The target is the Bet v I/Major latex protein domain-containing protein of Hevea brasiliensis.

Target sequence: MAFVTATAGVQVLIKSLPDTFWTKIQDSANSFPEAAPNLYSSIAVSGTGYAKSSMAQILRISKTRLSLSLKNSRGKLAYTVTDGDILQKYKVKTFQAEIIYPNTGKWVEWIWTYNYLPEDKTRILELDEEIAVITVKTLAKLDSYIQNKLT

Starting minibinder sequence: MEVTFRREDGDDYSILPVMEDDRLLAILEYPEPGPDGREQIVGRVRRETADGELEREAEVVLDPDDTDAERLAKARAALA

Modelled complex:
Amino acid sequence: MAFVTATAGVQVLIKSLPDTFWTKIQDSANSFPEAAPNLYSSIAVSGTGYAKSSMAQILRISKTRLSLSLKNSRGKLAYTVTDGDILQKYKVKTFQAEIIYPNTGKWVEWIWTYNYLPEDKTRILELDEEIAVITVKTLAKLDSYIQNKLT
Amino acid sequence: MEVTFRREDGDDYSILPVMEDDRLLAILEYPEPGPDGREQIVGRVRRETADGELEREAEVVLDPDDTDAERLAKARAALA
Repeated sequence: MAFVTATAGVQVLIKSLPDTFWTKIQDSANSFPEAAPNLYSSIAVSGTGYAKSSMAQILRISKTRLSLSLKNSRGKLAYTVTDGDILQKYKVKTFQAEIIYPNTGKWVEWIWTYNYLPEDKTRILELDEEIAVITVKTLAKLDSYIQNKLT
Repeated sequence: MEVTFRREDGDDYSILPVMEDDRLLAILEYPEPGPDGREQIVGRVRRETADGELEREAEVVLDPDDTDAERLAKARAALA
């Protein structure tokens, strides 16, 4: 019995200019709770890039802590989940994610990678659905937030 | 809003998460044996309420050849 690695992701077409959007992605600790307060109540960043995020239970995720590695190289923001309900609820060993700058067109990509046991695959279907919902909603609300501020 | 979903280790299921009328609609699609024993595609449909809750859940049988527009139309009908 061995853990296997899975990678999934979404691509979302945004309306905002890529550089304007990316400035908000790079400031996610402030911009995500501002744009999507129902998804992110707060994000606290430590001196080592460690962050804590809480999500509303109405999206079937009780709490999620995020440890952010703030690597802003080559148009990528990466983070690793070090603690929270997502690891326990879905029985995944690791969970990592990247948000990728829209290099062509206005397609922003959000990719997540985790380790799971093959016998837990039905549970993993629920994980991918919840993450896809959260990621698309986050990007959509951030895009709308940017558009509304330009007025 | 245009969205794609992709999974690298197989296509056992797909997800179409769409913002519609400022609310999320998500269709999770997976193959399942039908009543006649032939494979069919089942879509599990959830829609966010104005309050941000996932209030309704429905199932719909989808055609593998359905466009995204056709999938969404069937999802809306299933939620009504």

All structures here, and the effect of every mutation, are inferred from computational predictions rather than measured.

## Step 1: R44D and E57K

Q: What happens when R44D and E57K reverse two charges on the starting binder?

A: Predicted binding is weaker, so neither is kept. Binder R44, on strand 4, forms salt bridges with target E126 and E129, while aspartate makes no stable contact. Placing an acid beside those acids is the likely cost. Binder position 57 stays off the interface, though its share cannot be separated.

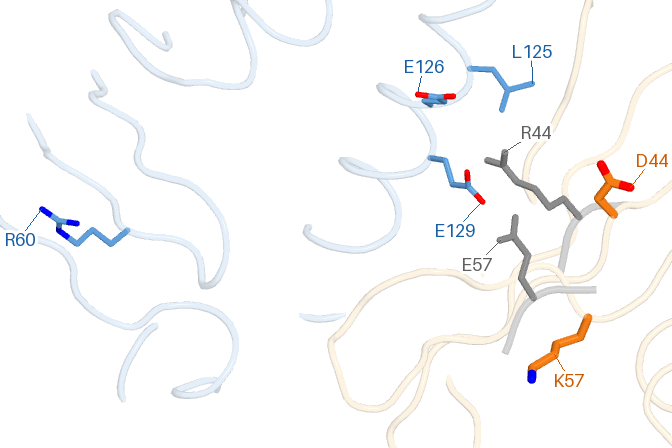
R44D and E57K near target E126 and E129, with old side chains in gray, new ones in orange and target residues in blue. Dashes in these pictures mark polar contacts in a single prediction; the text goes by what most predictions agree on, which may be fewer bonds.

## Step 2: E8S, R46W and R56Y

Q: How does the binder fare with E8S, R46W and R56Y together?

A: It ranks better, and all three are carried forward. On binder strand 4, W46 trades arginine's salt bridge to target E129 for a hydrogen bond and lies against target E129, E130 and V133. The indole plausibly suits this helix by offering both a donor and a broad nonpolar face.

Binder S8, in a loop, keeps its backbone pairing with target T7 and now touches target A6, while binder Y56 has no lasting contact. No single mutation can take the credit.

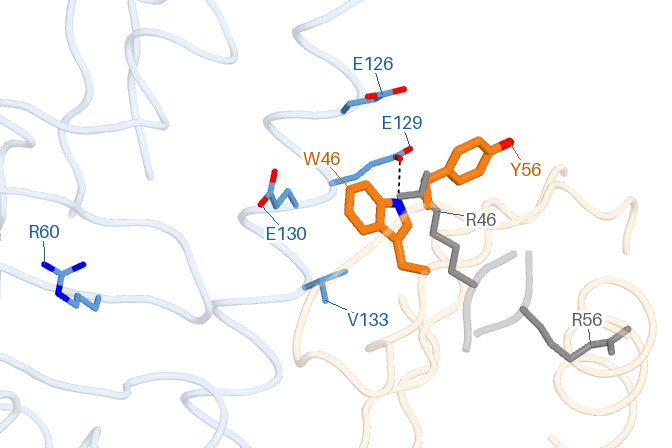
R46W and R56Y, shown with target E129, E130 and V133.

## Step 3: Y30K

Q: What does Y30K, on binder strand 3, do to the best design so far?

A: It is expected to reduce affinity and is dropped. The tyrosine rests on target L125 and E129 and donates a hydrogen bond to the latter. Lysine looks like a natural partner for glutamate, yet it settles on nothing, suggesting that the ring's shape matters more here than opposite charge.

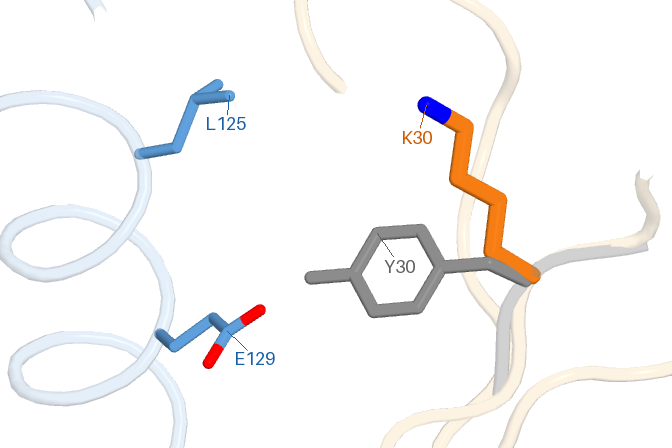
Y30K beside target L125 and E129.

## Step 4: M1Y and L24K

Q: Suppose the binder takes M1Y at its N-terminus and L24K on strand 3. What follows?

A: The pair is predicted to be strongly deleterious and is discarded. Binder M1 had touched target V12 and A140, and binder L24 had touched target V133 and K137. The mutant cannot be placed reliably, so its contacts are unknown. A rigid ring may fit poorly where methionine flexes, or the new lysine may repel target K137.

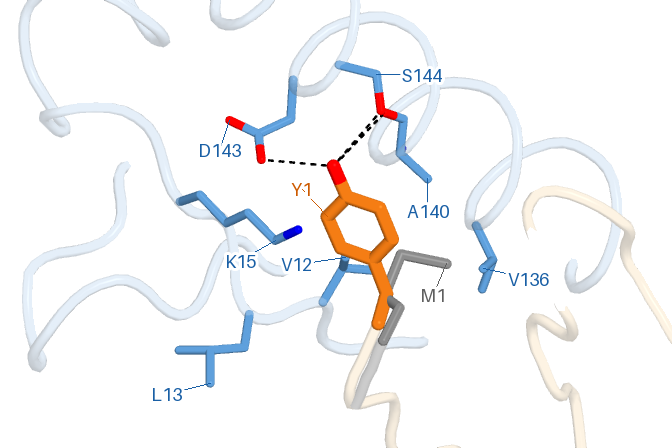
M1Y among target residues including V12, V136 and A140.

## Step 5: D22G and L54V

Q: What comes of trimming two binder side chains with D22G and L54V?

A: Predicted binding is stronger, making this the best design so far. Binder D22, in a loop, had a hydrogen bond to target N38 and a salt bridge to target K141; glycine instead bonds to that lysine through its backbone. On strand 5, binder V54 covers target V133 and I134 just as leucine did.

Farther away, binder S8 leaves its backbone pairing with target T7 and hydrogen-bonds to target D128, which loses its salt bridge with binder R7. The binder may be seated a little differently, but the contacts do not show which mutation helps.

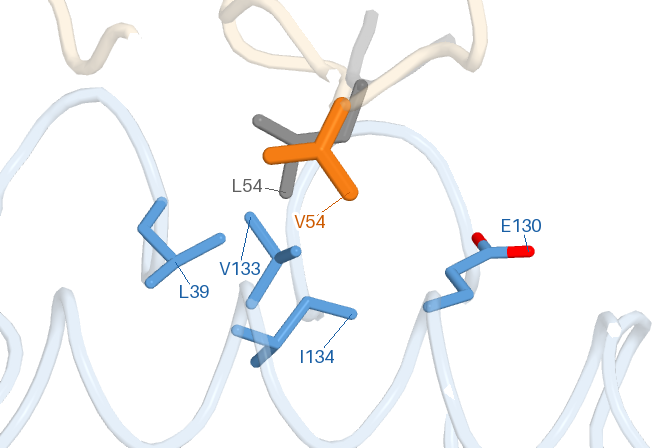
L54V with target L39, E130, V133 and I134.

## Step 6: R6L

Q: Does R6L, on binder strand 1, make a difference?

A: Yes, the design ranks far worse, and arginine stays. The backbone hydrogen bond to target G9 survives, so the local contacts do not explain the drop. Binder S8 does slip from target D128 back to target T7, which hints at an indirect effect along the strand.

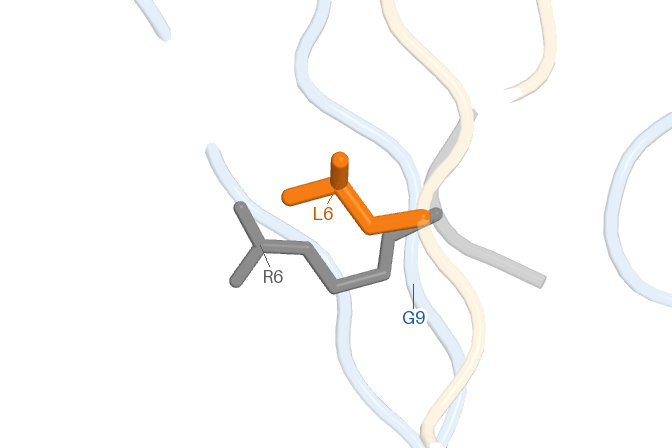
R6L next to target G9.

## Step 7: Y30K in a new background

Q: With G22 and V54 now in the binder, how does Y30K fare?

A: Predicted binding is far weaker, and tyrosine is retained. The mutation removes a ring that leans on and hydrogen-bonds to target E129, and no dependable bound arrangement emerges. As in step 3, a flexible cation seems a poor substitute.

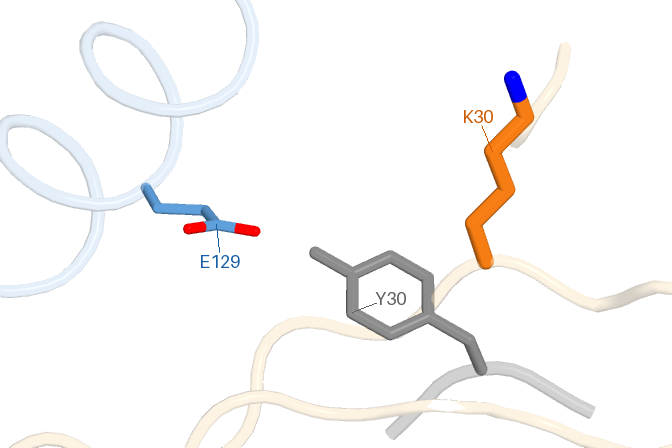
Y30K beside target E129.

## Step 8: F5N

Q: What if F5N puts a small amide in place of a ring on binder strand 1?

A: The mutation is predicted to be deleterious and is not kept. Phenylalanine spans target V10 on a strand and target D128 and A132 on a helix, whereas asparagine only grazes target G9 and V10. It is probably too small and polar to fill the space between them.

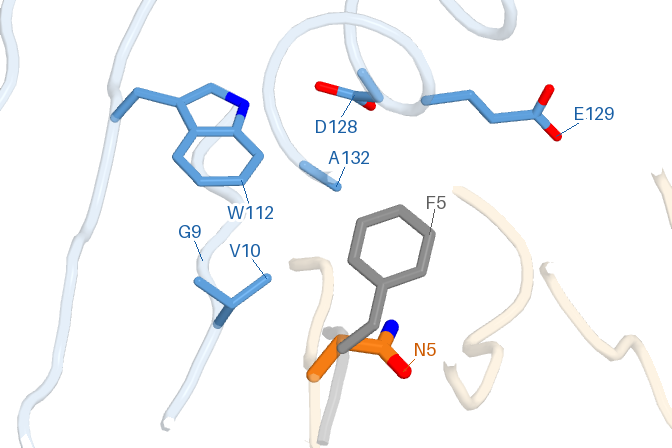
F5N with target G9, V10, D128 and A132.

## Step 9: V3I, R44H and E48A

Q: How do V3I, R44H and E48A act in combination?

A: They are expected to reduce affinity greatly, and all are dropped. Beforehand, binder V3 sits against target V12 and V136, binder R44 pairs with target E129, and binder E48 engages target N38 and K137. The new complex is too uncertain to read. Lost salt bridges or crowding by isoleucine could each contribute.

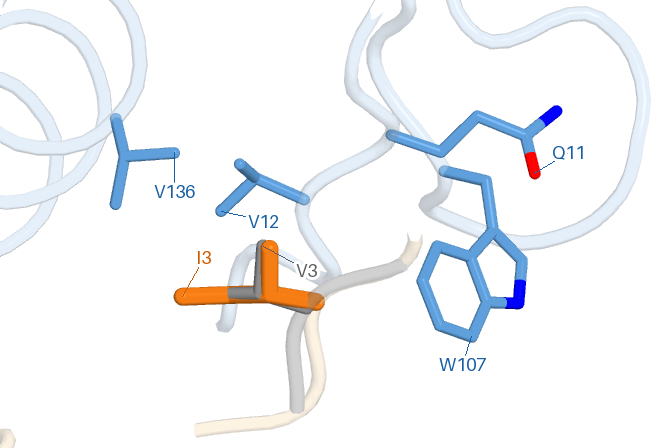
V3I near target Q11, V12, W107 and V136.

## Step 10: V3I and L24Q

Q: And if the binder takes V3I with L24Q?

A: This ranks far worse than the best design so far, which stands. No trustworthy placement is found. Isoleucine may overfill the space by target V12 and V136, or glutamine may match the aliphatic stem of target K137 less well than leucine. Neither this step nor step 9 isolates V3I.

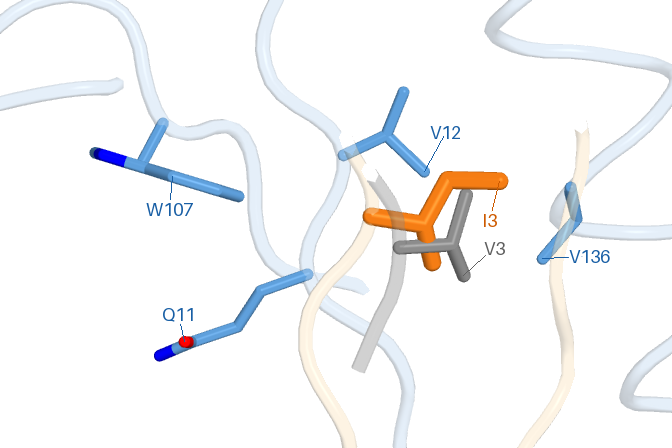
V3I and nearby target residues, including V12 and V136.

## Step 11: E48D

Q: E48D keeps the charge on binder strand 4 and removes one methylene. What is the effect?

A: Predicted binding becomes much weaker, so glutamate remains. Aspartate preserves the salt bridge to target K137 but loses the packing against it and the hydrogen bond to target N38. Reach appears to matter as well as charge. Binder S8 also lets go of target D128, so the cost may not be wholly local.

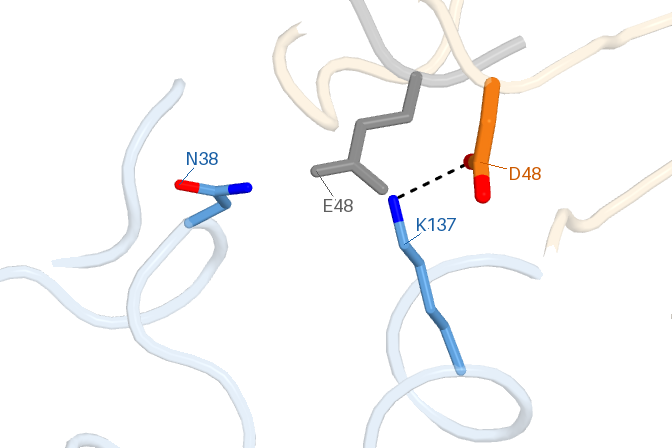
E48D with target N38 and K137.

## Step 12: E48W

Q: What about a large aromatic at the same binder position, E48W?

A: It is predicted to be highly deleterious and is set aside. Tryptophan cannot reproduce glutamate's salt bridge to target K137, and the binder has no reliable position on the target. Taken with E48D, this suggests the site prefers an acid of glutamate's length.

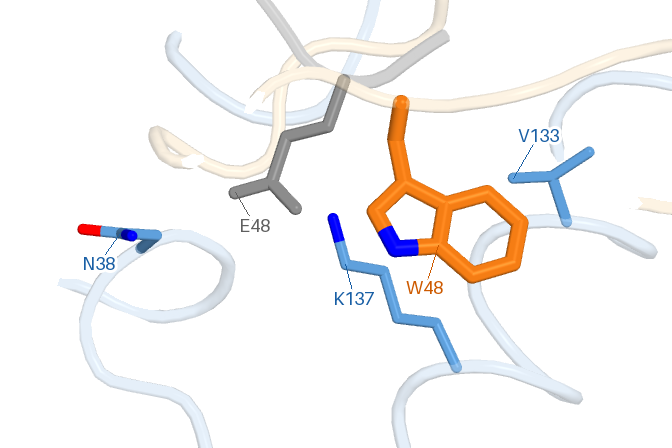
E48W near target N38, V133 and K137.

## Step 13: L28G

Q: How does the design respond to L28G on binder strand 3?

A: It ranks much worse, and leucine is kept. Leucine presses against target E129, which glycine hardly reaches, and binder F5 and R7 shift from the target helix toward target A8. Leucine may therefore support the surrounding interface, and glycine could also loosen the binder's sheet.

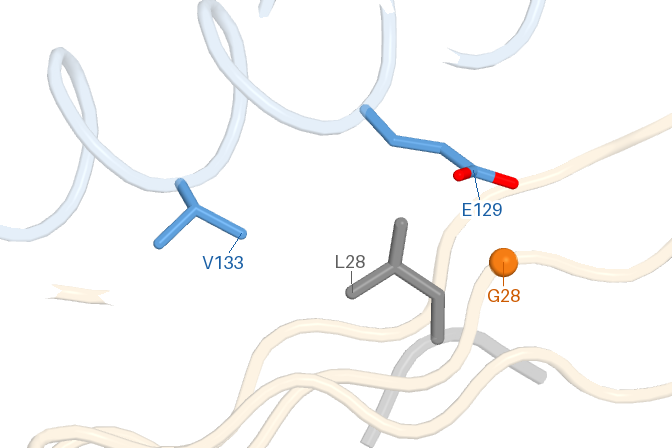
L28G beside target E129 and V133.

## Step 14: R7Y, E48D and G52S

Q: Where do R7Y, E48D and G52S together leave the binder?

A: Expected affinity falls steeply, and none is adopted. Binder R7 had rested on target L125 and D128, and the backbone of binder G52 had bonded to target S62. The mutant's contacts cannot be trusted. E48D was costly alone and may suffice to explain this, so little can be concluded about the other two.

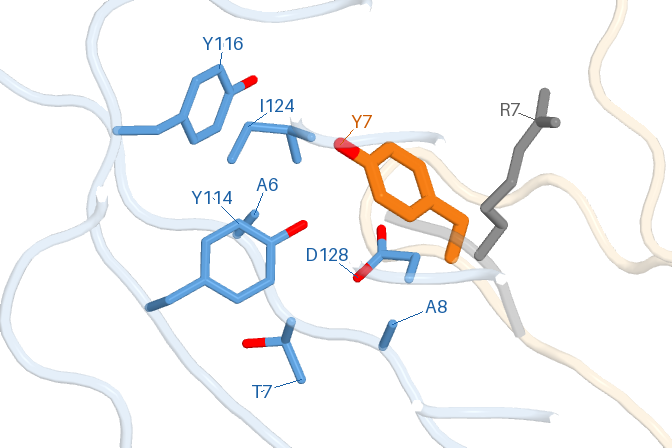
R7Y among target residues including A8, Y114, Y116 and D128.

## Step 15: R6K, R44N and E53G

Q: What is the result of combining R6K, R44N and E53G?

A: The set is predicted to be deleterious and is left behind. Binder K6 retains the backbone bond to target G9, and binder N44 holds target E129 with a hydrogen bond in place of a salt bridge. Binder E53 had touched target S62 and K63 and bonded to the latter's backbone; glycine merely brushes target K137. The losses at binder positions 44 and 53 are both plausible causes.

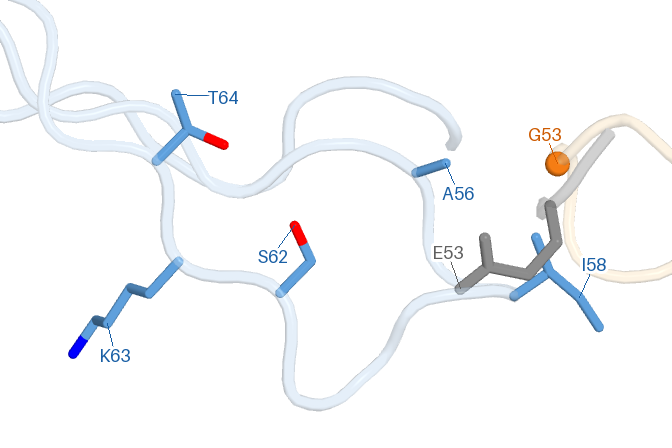
E53G near target S62, K63 and T64.

## Step 16: Y30L

Q: What happens when Y30L makes binder position 30 aliphatic?

A: Predicted binding is far weaker, and tyrosine stays. Leucine maintains neither the packing nor the hydrogen bond with target E129. Since lysine also falls short, tyrosine's combination of ring and hydroxyl is probably what suits this spot.

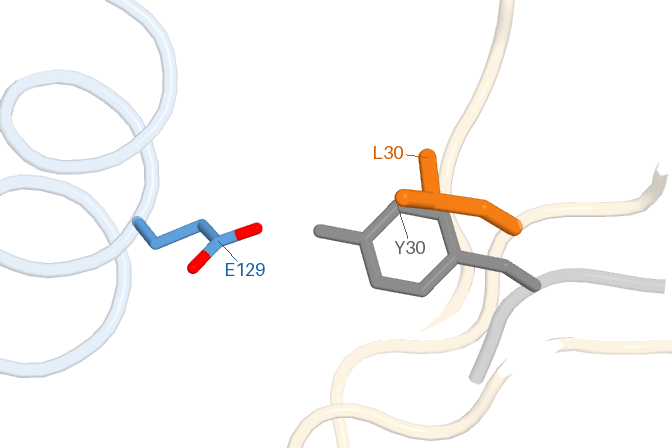
Y30L next to target E129.

## Step 17: Q40R

Q: What does Q40R, on binder strand 4, do?

A: It is expected to enhance affinity and is kept. Neither glutamine nor arginine makes a lasting contact with the target, so contacts do not explain the gain. Long-range attraction to the target's acidic helix or an effect on the binder's own fold is conceivable.

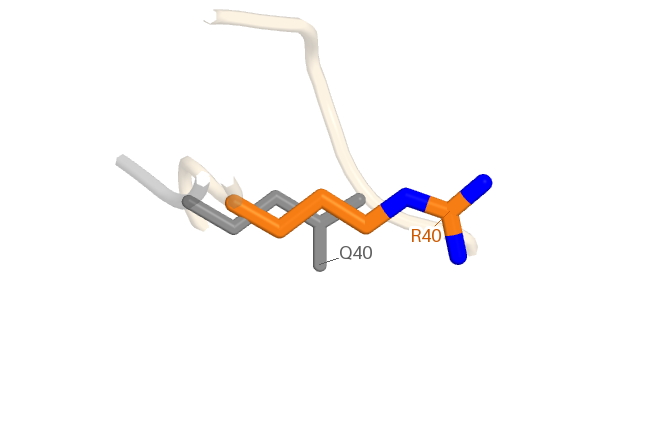
Q40R, with no target residue close enough to be drawn.

## What this target wants

The best design overall comes from step 17. It carries E8S, D22G, Q40R, R46W, L54V and R56Y, ranks far better than the start, and has a confidently predicted interface.

Final sequence: MEVTFRRSDGDDYSILPVMEDGRLLAILEYPEPGPDGRERIVGRVWRETADGEVEYEAEVVLDPDDTDAERLAKARAALA

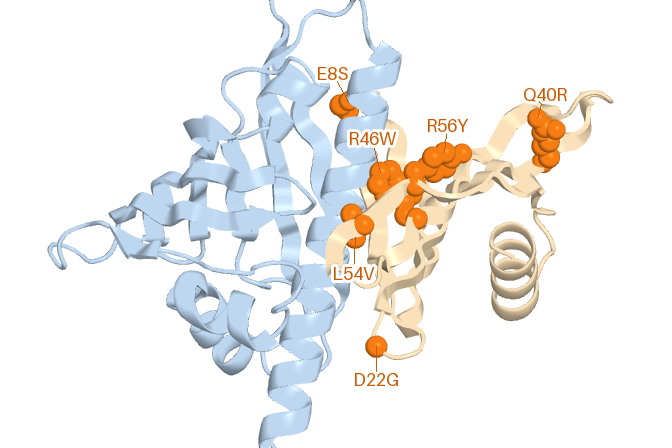
The final complex, with the target in pale blue, the binder in pale orange and side chains that differ from the start as orange spheres.

The predictions favor a binder that pairs with a target strand and covers the neighboring helix. Binder E2, T4 and R6 make backbone hydrogen bonds to target L13, Q11 and G9. Nonpolar binder M1, V3 and F5 bridge strand and helix, with a ring preferred over a small amide at position 5. Just beyond, the small hydroxyl side chain of binder S8 bonds to target Y114 and D128.

On the helix, target E129 is the hub, surrounded by binder L28, Y30, R44 and W46. The favored mix is substantial packing, aromatic hydrogen-bond donors and a positive charge. Farther along, aliphatic binder V54 covers target V133 and I134, while target K137 meets binder L24 and the long acidic side chain of binder E48. Single mutations give the clearest support for keeping binder F5, R6, L28, Y30 and E48, and for adding R40; the other retained mutations are supported only in groups.

The predictions disfavor lysine or leucine at binder position 30, glycine at 28, leucine at 6, and aspartate or tryptophan at 48. Less certainly, because those mutations came with others, they disfavor polar residues at 24 and replacing M1, V3 or R44. Against this target, a complementary charge seems most useful when the side chain also has the length and shape to pack.